The starting design was a nanobody of 113 residues, placed against an L-PSP endoribonuclease from Gammaproteobacteria. Every structure and outcome described here was computed, and none was confirmed by experiment.

Target sequence: MTLLRKNYPHIANPVGAYVHSVQHNGLLYISGMTAFGTVAQGKSMAEQATEIFHQIANIAQAENSSFADLIKITLFVTDISQLSTLRDVMYQFYGENLPASSLVEVKSLFSPEINIEIETLFAVNPA

Starting nanobody: EVQLVESGGGVVQPGGSLRLSCVASRITLSNRAMAWYRQTPGNQRDWLATILSDGTTTYADSVKGRFTVSRDNAKNTVYLQMNSLRPEDTALYYCRDYASSYWGQGTLVTVSS

The two are predicted to dock like this:
Amino acid sequence: MTLLRKNYPHIANPVGAYVHSVQHNGLLYISGMTAFGTVAQGKSMAEQATEIFHQIANIAQAENSSFADLIKITLFVTDISQLSTLRDVMYQFYGENLPASSLVEVKSLFSPEINIEIETLFAVNPA
Amino acid sequence: EVQLVESGGGVVQPGGSLRLSCVASRITLSNRAMAWYRQTPGNQRDWLATILSDGTTTYADSVKGRFTVSRDNAKNTVYLQMNSLRPEDTALYYCRDYASSYWGQGTLVTVSS
Repeated sequence: MTLLRKNYPHIANPVGAYVHSVQHNGLLYISGMTAFGTVAQGKSMAEQATEIFHQIANIAQAENSSFADLIKITLFVTDISQLSTLRDVMYQFYGENLPASSLVEVKSLFSPEINIEIETLFAVNPA
Repeated sequence: EVQLVESGGGVVQPGGSLRLSCVASRITLSNRAMAWYRQTPGNQRDWLATILSDGTTTYADSVKGRFTVSRDNAKNTVYLQMNSLRPEDTALYYCRDYASSYWGQGTLVTVSS
């Protein structure tokens, strides 16, 4: 069995011991993504989430997948009171393709300017 | 399933303008995040712009200030207004519903002298 590990050139290089994605057995595991290094850094949770969903969508597209194939999403947020605006963004990106989902409030993320981190699992186009 | 039909492409001179249209069927676009992409032969599709259901937009640096995405929910249509076109904008243009794996035929834009 072979794991396929990738970084993507349009996404900020990993700053630690991880890659952007690992693929195995028709599953695409995408690392927790943030708005760090983007124009959304320091902005509202909805703006950061929108940027993160762009990054994830582009990774999925590069692997011939889409939000129609989203299996699981985990959201780490620093302010649960912003949940309704976050959910509005989520529904726009995956429509009625509702994934398995966890959302948790955490004390802090990578930087004070980062208020949301999202990790996802996709099915990739099997033969 | 969802279908998206792109139109409005053509041949223009550098500095010219075009407006592309994307008409959806079998879904209502009003609650969807929608995007425009373009593709040159032998390359992956490149993201250009996204429009949220509330009208919020974001753009790739390469087109910011020249391209404008908009939506008309009554016509179930998304538009891409392209101004100040350059030869490097020559590509096949697609719209995308992020919730779908569908890709249409696209509409060809050629910018040449």

Residues are numbered sequentially along each chain, without an antibody numbering scheme, and target residues are always marked as such.

The nanobody lay across a largely helical surface. Ala33 in CDR1 and Ala99 in CDR3 formed backbone-to-backbone hydrogen bonds with target Gln92 and Phe93, respectively. In CDR2, Ser53 hydrogen-bonded to target Gln92, and Leu52 rested on target Thr50 and Phe93. Tyr98 in CDR3 lay against target Ala57 and Phe93, while framework residues Tyr37, Gln44, Arg45, Trp47 and Trp103 covered the target helix from His54 to Ala62. This was the first working design.

## Trial 1: positions 52, 58 and 100

Leu52→Pro and Thr58→Val in CDR2, with Ser100→Val in CDR3, made the modelled interaction much weaker. Leu52 had covered target Thr50 and Phe93, whereas proline only grazed target Gln92, and neither valine made a firm contact. The nanobody shifted, and Ala99 came off target Tyr94. Proline's short reach and constrained backbone make it a plausible culprit, though it was not tried alone.

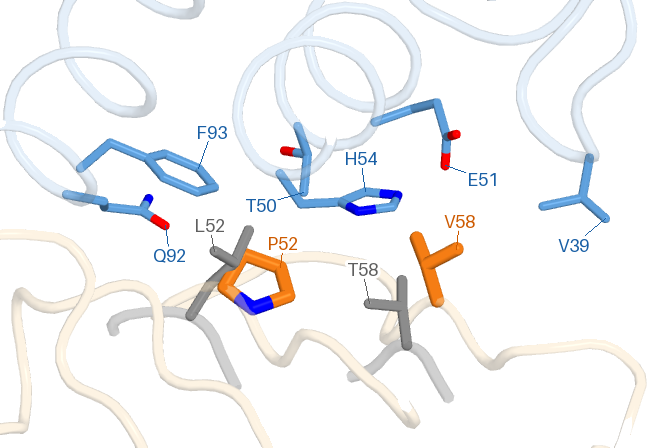
Leu52→Pro and Thr58→Val near target Thr50, His54 and Phe93, with old side chains in gray, new ones in orange and target residues in blue. Here and below, any dashes link polar atoms that lie close in one sampled model; the description keeps to bonds found in a majority of the models.

## Trial 2: positions 50, 96 and 98

Thr50→Ser in CDR2, together with Arg96→Gln and Tyr98→Lys in CDR3, was predicted to be severely damaging. No reliable pose emerged. Thr50 and Arg96 had only skimmed the target, but Tyr98 had packed against target Ala57 and Phe93. A charged lysine would be a poor substitute for a ring on that nonpolar patch.

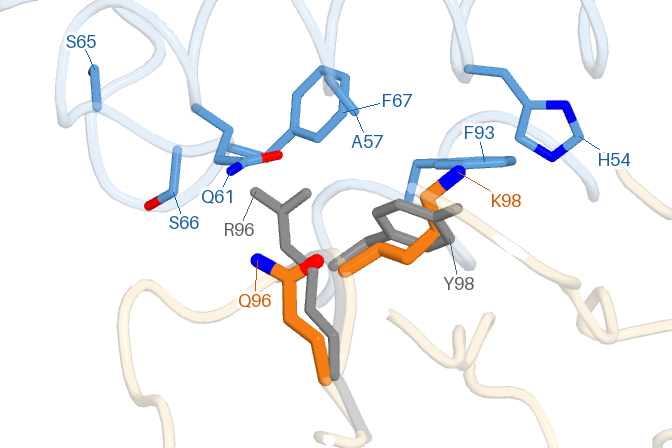
Tyr98→Lys and Arg96→Gln, overlaid on the earlier pose, with target Ala57, Gln61 and Phe93.

## Trial 3: positions 29, 98 and 101

With Leu29→Phe in CDR1 and Tyr98→Phe and Ser101→Lys in CDR3, the modelled interaction got stronger. Position 29 had no consistent contact before or after, and Lys101 brushed target Ser66 and Ala68 as serine had. Phe98 stayed on target Ala57 and Phe93 and also reached target His54. Shedding the hydroxyl may suit this nonpolar spot, but the credit belongs to the set, and all three changes entered the working design.

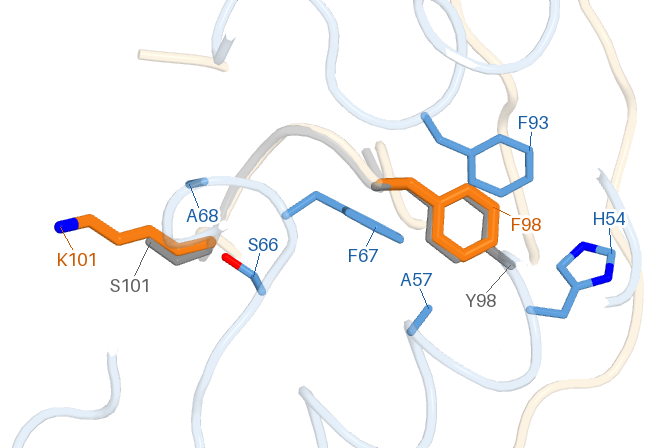
Tyr98→Phe and Ser101→Lys beside target His54, Ala57, Ala68 and Phe93.

## Trial 4: positions 31, 52 and 58

Asn31→Trp in CDR1, plus Leu52→Val and Thr58→Asn in CDR2, weakened the modelled interaction. Despite its size, tryptophan only grazed target Gln92, as asparagine had. Leucine's packing on target Thr50 and Gln92 faded to a light touch with valine, suggesting that position 52 needed the longer side chain. Position 58 lost its faint contact with target His54, and Gln44 left target Ala62.

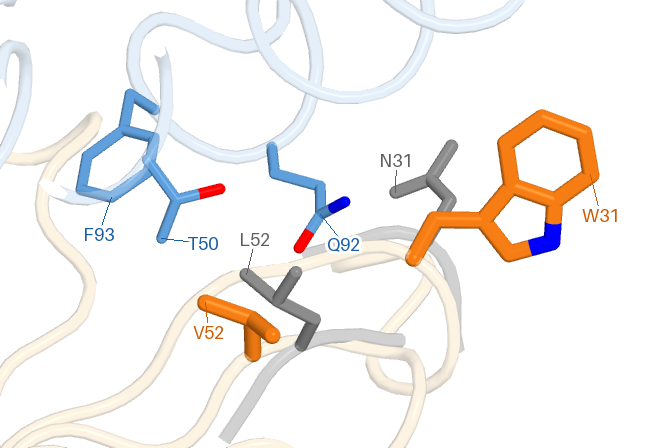
Leu52→Val and Asn31→Trp with target Thr50, Gln92 and Phe93.

## Trial 5: positions 32, 50 and 58

Combining Arg32→Glu in CDR1 with Thr50→Pro and Thr58→Ala in CDR2 was predicted to do heavy damage, and the nanobody could not be placed with confidence. In the working design, Arg32 lay on target Gly95, Thr50 hydrogen-bonded to target His54, and Thr58 grazed that histidine. Glutamate may have been unwelcome near the acidic target Glu96, and proline could have both removed the hydrogen bond and distorted its strand.

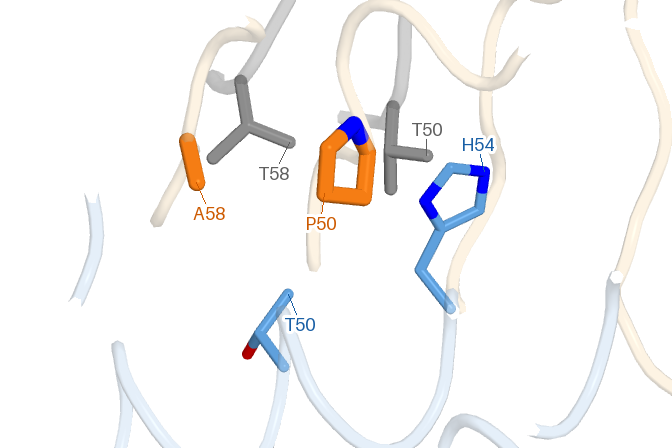
Thr50→Pro and Thr58→Ala in the nanobody, near target Thr50 and His54.

## Trial 6: positions 33 and 50

The modelled interaction got weaker with Ala33→Ser in CDR1 and Thr50→Ser in CDR2. Ser50 preserved threonine's hydrogen bond and packing with target His54. Ser33, however, gave up alanine's packing on target Gln92 and Phe93, and traded the backbone-to-backbone bond for one from its hydroxyl to the backbone of target Gln92. Ser53 lost its own backbone bond to that glutamine, so the disturbance appeared to center on position 33.

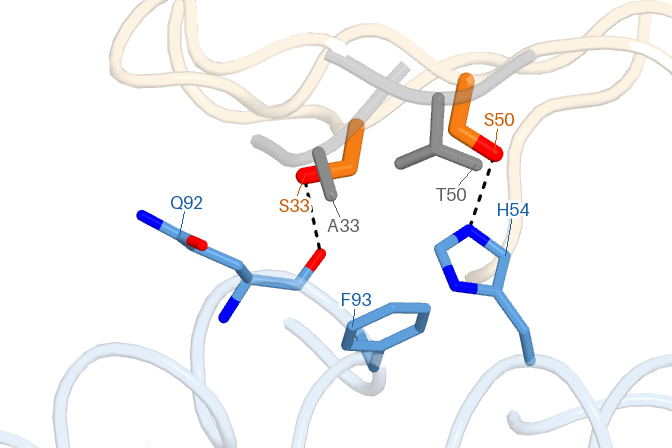
Ala33→Ser and Thr50→Ser with target His54, Gln92 and Phe93.

## Trial 7: position 33

Ala33→Gly, on its own, was predicted to be damaging. The backbone bond to target Gln92 survived, but the packing on target Gln92 and Phe93 disappeared, and Leu52 slipped off target Thr50. Alanine's methyl group probably filled a small space, and it may also have steadied a backbone that glycine left more flexible.

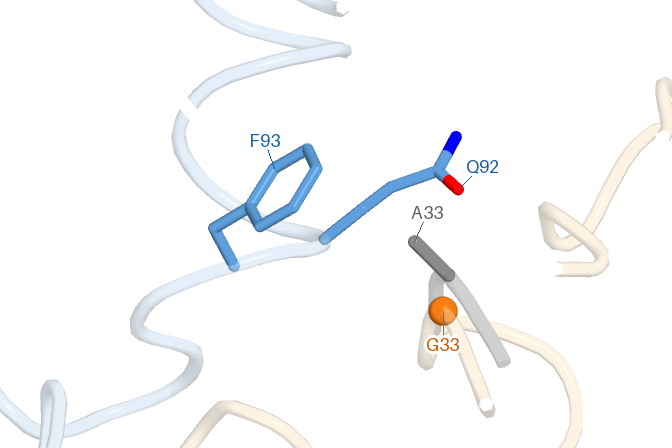
Ala33→Gly next to target Gln92 and Phe93.

## Trial 8: positions 33, 52 and 100

Ala33→His, Leu52→Trp and Ser100→Asp, one in each CDR, left the modelled interaction far weaker, with no dependable pose. Ala33 and Leu52 had both sat against target Gln92, so two bulky rings there may have crowded the backbone bond apart. Ser100 had only brushed target Ser66, and the effect of adding a negative charge there could not be separated out.

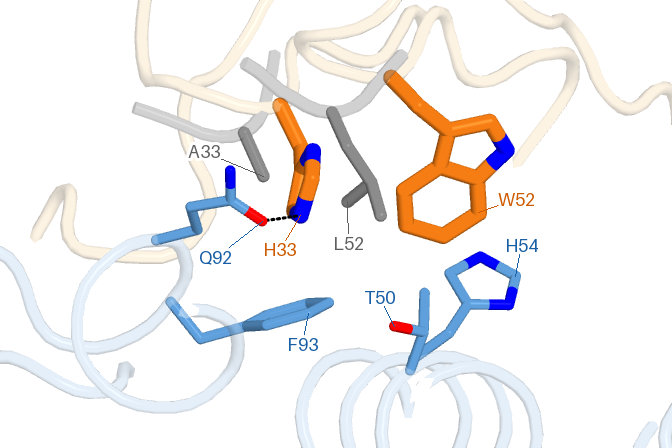
Leu52→Trp and Ala33→His with target Thr50, His54, Gln92 and Phe93.

## Trial 9: position 31

The single CDR1 change Asn31→Lys was predicted to be advantageous. Asparagine had merely grazed target Gln92, whereas lysine packed on target Tyr91. Its long, flexible chain can lie along an aromatic ring while leaving the charged tip exposed, which likely explains the gain. Lys31 joined the working design.

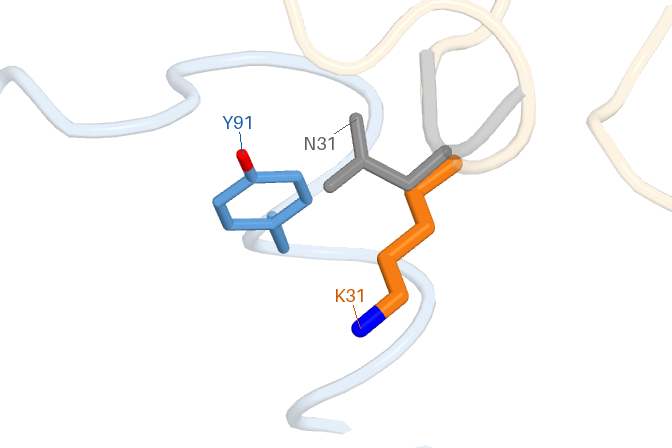
Asn31→Lys beside target Tyr91.

## Trial 10: position 32

Next door in CDR1, Arg32→Ser made the modelled interaction weaker. Arginine had by now spread across target Tyr91, Gln92 and Gly95, where a helix runs into a loop. Serine retained just a faint touch on target Gln92 and was apparently too short to cover this surface.

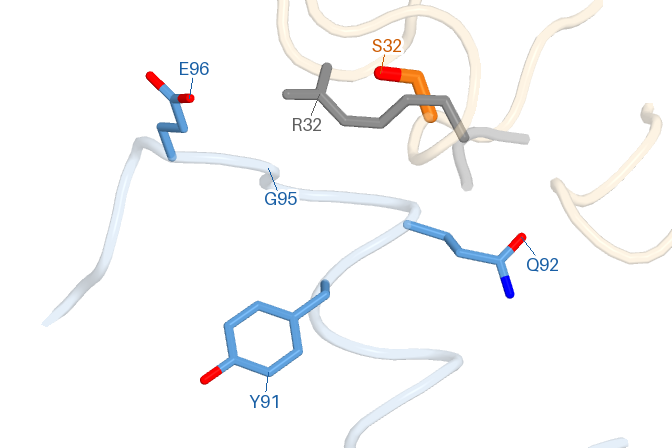
Arg32→Ser with target Tyr91, Gln92, Gly95 and Glu96.

## Trial 11: positions 58, 98 and 101

Thr58→Ser in CDR2, with Phe98→Tyr and Lys101→Pro in CDR3, was predicted to be damaging. Tyrosine kept the packing on target Ala57 and Phe93, and proline kept that on target Ala68, while Ser58 lost a marginal contact with target His54. Elsewhere, Thr50 lost its hydrogen bond to target His54, but Tyr37 gained one to target Asn58. These mixed shifts did not clearly explain the result.

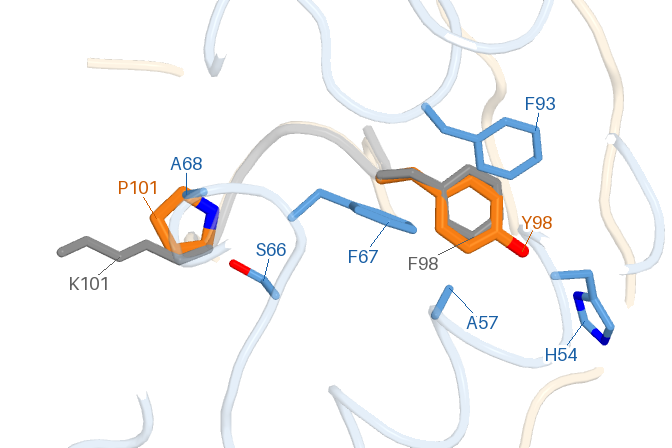
Phe98→Tyr and Lys101→Pro near target Ala57, Ala68 and Phe93.

## Trial 12: position 31

When Lys31→Ser was made alone, the modelled interaction weakened. The packing on target Tyr91 gave way to a glancing contact with target Gln92, much like that of the original asparagine. Length seemed to matter, although the unproductive contact of tryptophan in trial 4 suggested that bulk was no substitute for a flexible chain.

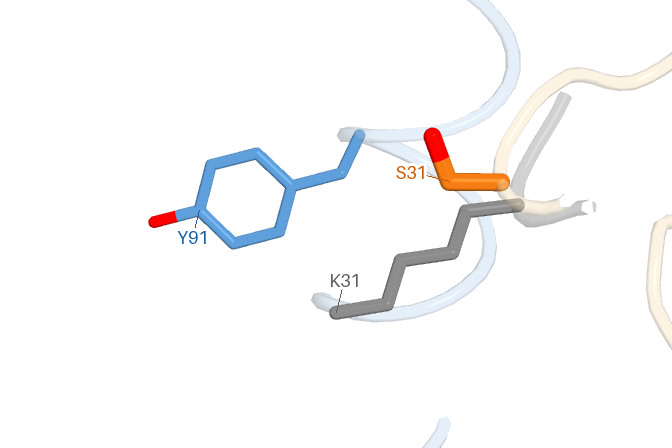
Lys31→Ser beside target Tyr91.

## Trial 13: position 100

In CDR3, Ser100→Phe was predicted to be damaging. Serine had brushed target Ser66 and Ala68, and phenylalanine brushed only the former, although Trp103 gained packing on target Gln61. The contacts offered little explanation, but a large hydrophobic ring with nothing to rest on would bring no obvious benefit.

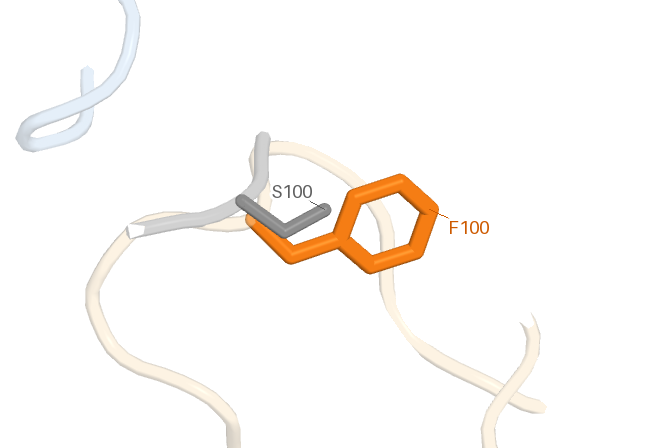
Ser100→Phe, with no target residue near enough to be drawn.

## Trial 14: positions 33, 58 and 98

Ala33→Leu, Thr58→Asn and Phe98→Trp together made the modelled interaction much weaker, and no credible pose was found. Thr58 had been peripheral, but Ala33 had sat tight against target Gln92, and Phe98 against target Ala57 and Phe93. Enlarging both of these central residues may have overfilled the interface.

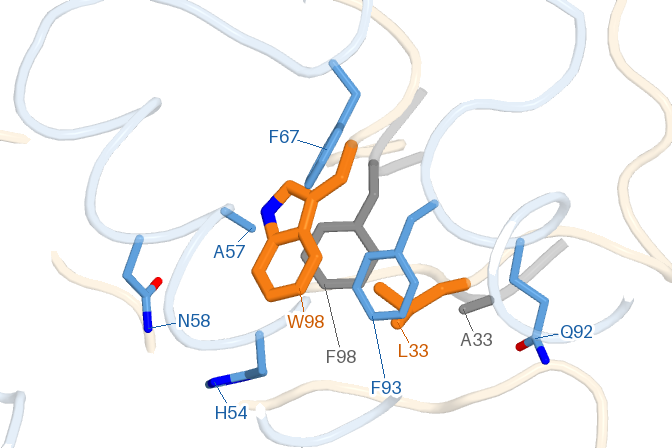
Phe98→Trp and Ala33→Leu with target His54, Ala57, Gln92 and Phe93.

## Trial 15: positions 32, 33 and 98

Though chemically conservative, the set of Arg32→Lys, Ala33→Val and Phe98→Tyr was predicted to be damaging. Lysine held target Tyr91 and Gln92 but missed target Gly95. Valine packed on target Gln92 and Phe93, yet lost alanine's backbone bond, perhaps because its branched side chain held the backbones apart.

Tyr98 added contact with target His54, so touching that histidine was not unique to phenylalanine. In the framework, Tyr37 gained a hydrogen bond to target Asn58 and Trp103 packed on target Gln61, while Arg45 lost its backbone bond to target Gln61.

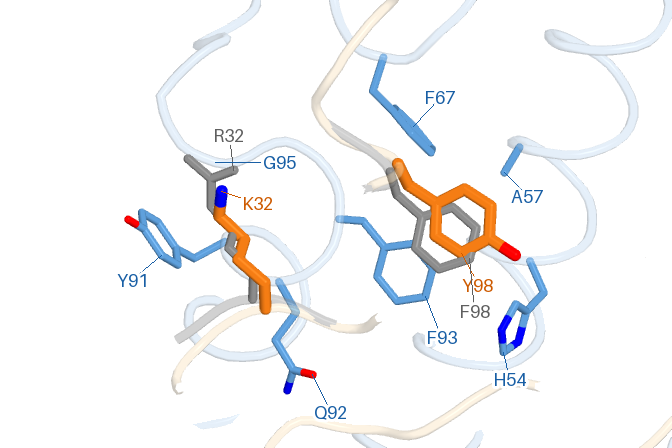
Phe98→Tyr and Arg32→Lys with target Ala57, Tyr91, Phe93 and Gly95.

## Trial 16: positions 50 and 100

Thr50→Tyr in CDR2 and Ser100→Ala in CDR3 strengthened the modelled interaction. Tyrosine gave up threonine's hydrogen bond to target His54, but its ring spanned both target Thr50 and His54. Where serine had only skimmed the target loop, Ala100 made a backbone hydrogen bond to target Ser66. Tyr37 and Trp103 also engaged target Gln61, through a hydrogen bond and packing, respectively. Both changes were carried into the working design.

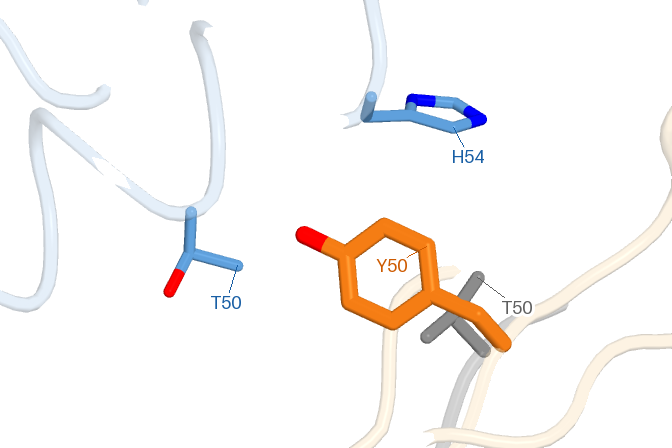
Thr50→Tyr in the nanobody, facing target Thr50 and His54.

## Trial 17: positions 50, 53 and 98

Tyr50→Thr and Ser53→Gly in CDR2, with Phe98→Tyr in CDR3, were predicted to be highly damaging. Threonine scarcely reached target His54, and Tyr98 lost contact with it. Gly53 kept the backbone bond to target Gln92 but lacked serine's side-chain bond and packing. Although Ala33 gained contact with target Phe93, Lys31 and Arg32 both left target Tyr91, and Arg32 also left target Gln92. The loosening thus appeared to spread into CDR1.

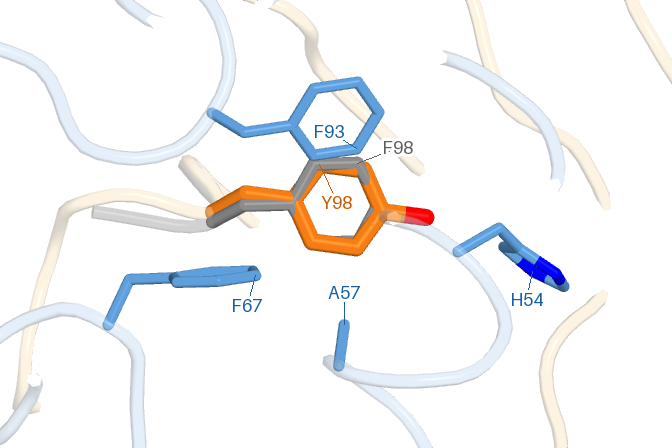
Phe98→Tyr with target His54, Ala57, Phe67 and Phe93.

## Trial 18: position 50

With Tyr50→Thr alone, the modelled interaction got weaker. Threonine recovered its hydrogen bond to target His54 and still packed there, but no longer reached target Thr50. Since Ala100 stayed in place, this showed that tyrosine itself contributed, probably through broader coverage of the helix. The steeper fall in trial 17 pointed to an added cost from Gly53, Tyr98 or both.

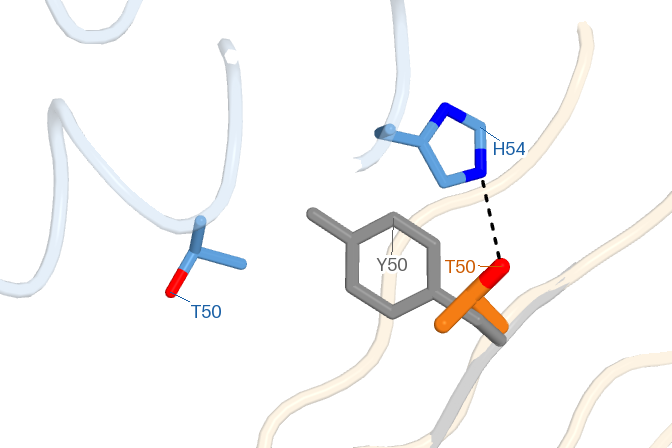
Tyr50→Thr in the nanobody, facing target Thr50 and His54.

## The final design and what the target wants

The best design came from trial 16 and carried Leu29→Phe, Asn31→Lys, Thr50→Tyr, Tyr98→Phe, Ser100→Ala and Ser101→Lys. Its predicted interaction was far stronger than that of the starting design, and its interface was modelled with confidence. In this complex, Lys101 also formed a salt bridge with target Asp69.

Final nanobody: EVQLVESGGGVVQPGGSLRLSCVASRITFSKRAMAWYRQTPGNQRDWLAYILSDGTTTYADSVKGRFTVSRDNAKNTVYLQMNSLRPEDTALYYCRDFAAKYWGQGTLVTVSS

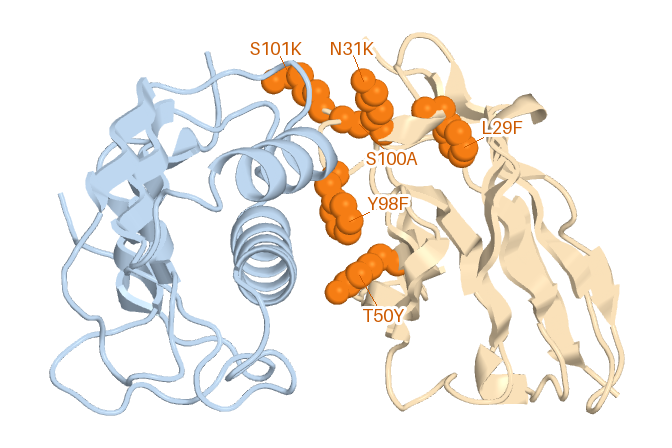
The whole final complex, with the target in pale blue, the nanobody in pale orange and side chains that differ from the start as orange spheres.

The predictions favor a close fit around target Gln92 and Phe93, held by the backbone bonds of Ala33 and Ala99 and by the hydroxyl of Ser53. Alanine suits position 33: glycine lost packing, and every variant with something larger there fared worse, though always alongside other changes. Long, positively charged side chains, Lys31 and Arg32, are favored over short polar ones for covering target Tyr91 and the adjoining loop.

Along the target helix from Thr50 to Ala62, the predictions favor Tyr50, Leu52 and Phe98 for packing, with framework Tyr37, Gln44, Trp47 and Trp103 completing the contact. Beside target Ser66 to Asp69, they favor a small residue at position 100 and accommodate lysine at 101. Support is firmest for positions 31, 32, 33 and 50, where single changes exposed the preference, while Phe29 has no demonstrated role.

The changes to avoid, on these predictions, are shortening the side chains at 31, 32, 50 or 52, crowding position 33, putting a charge or a larger ring at 98, and adding a bulky aromatic at 100.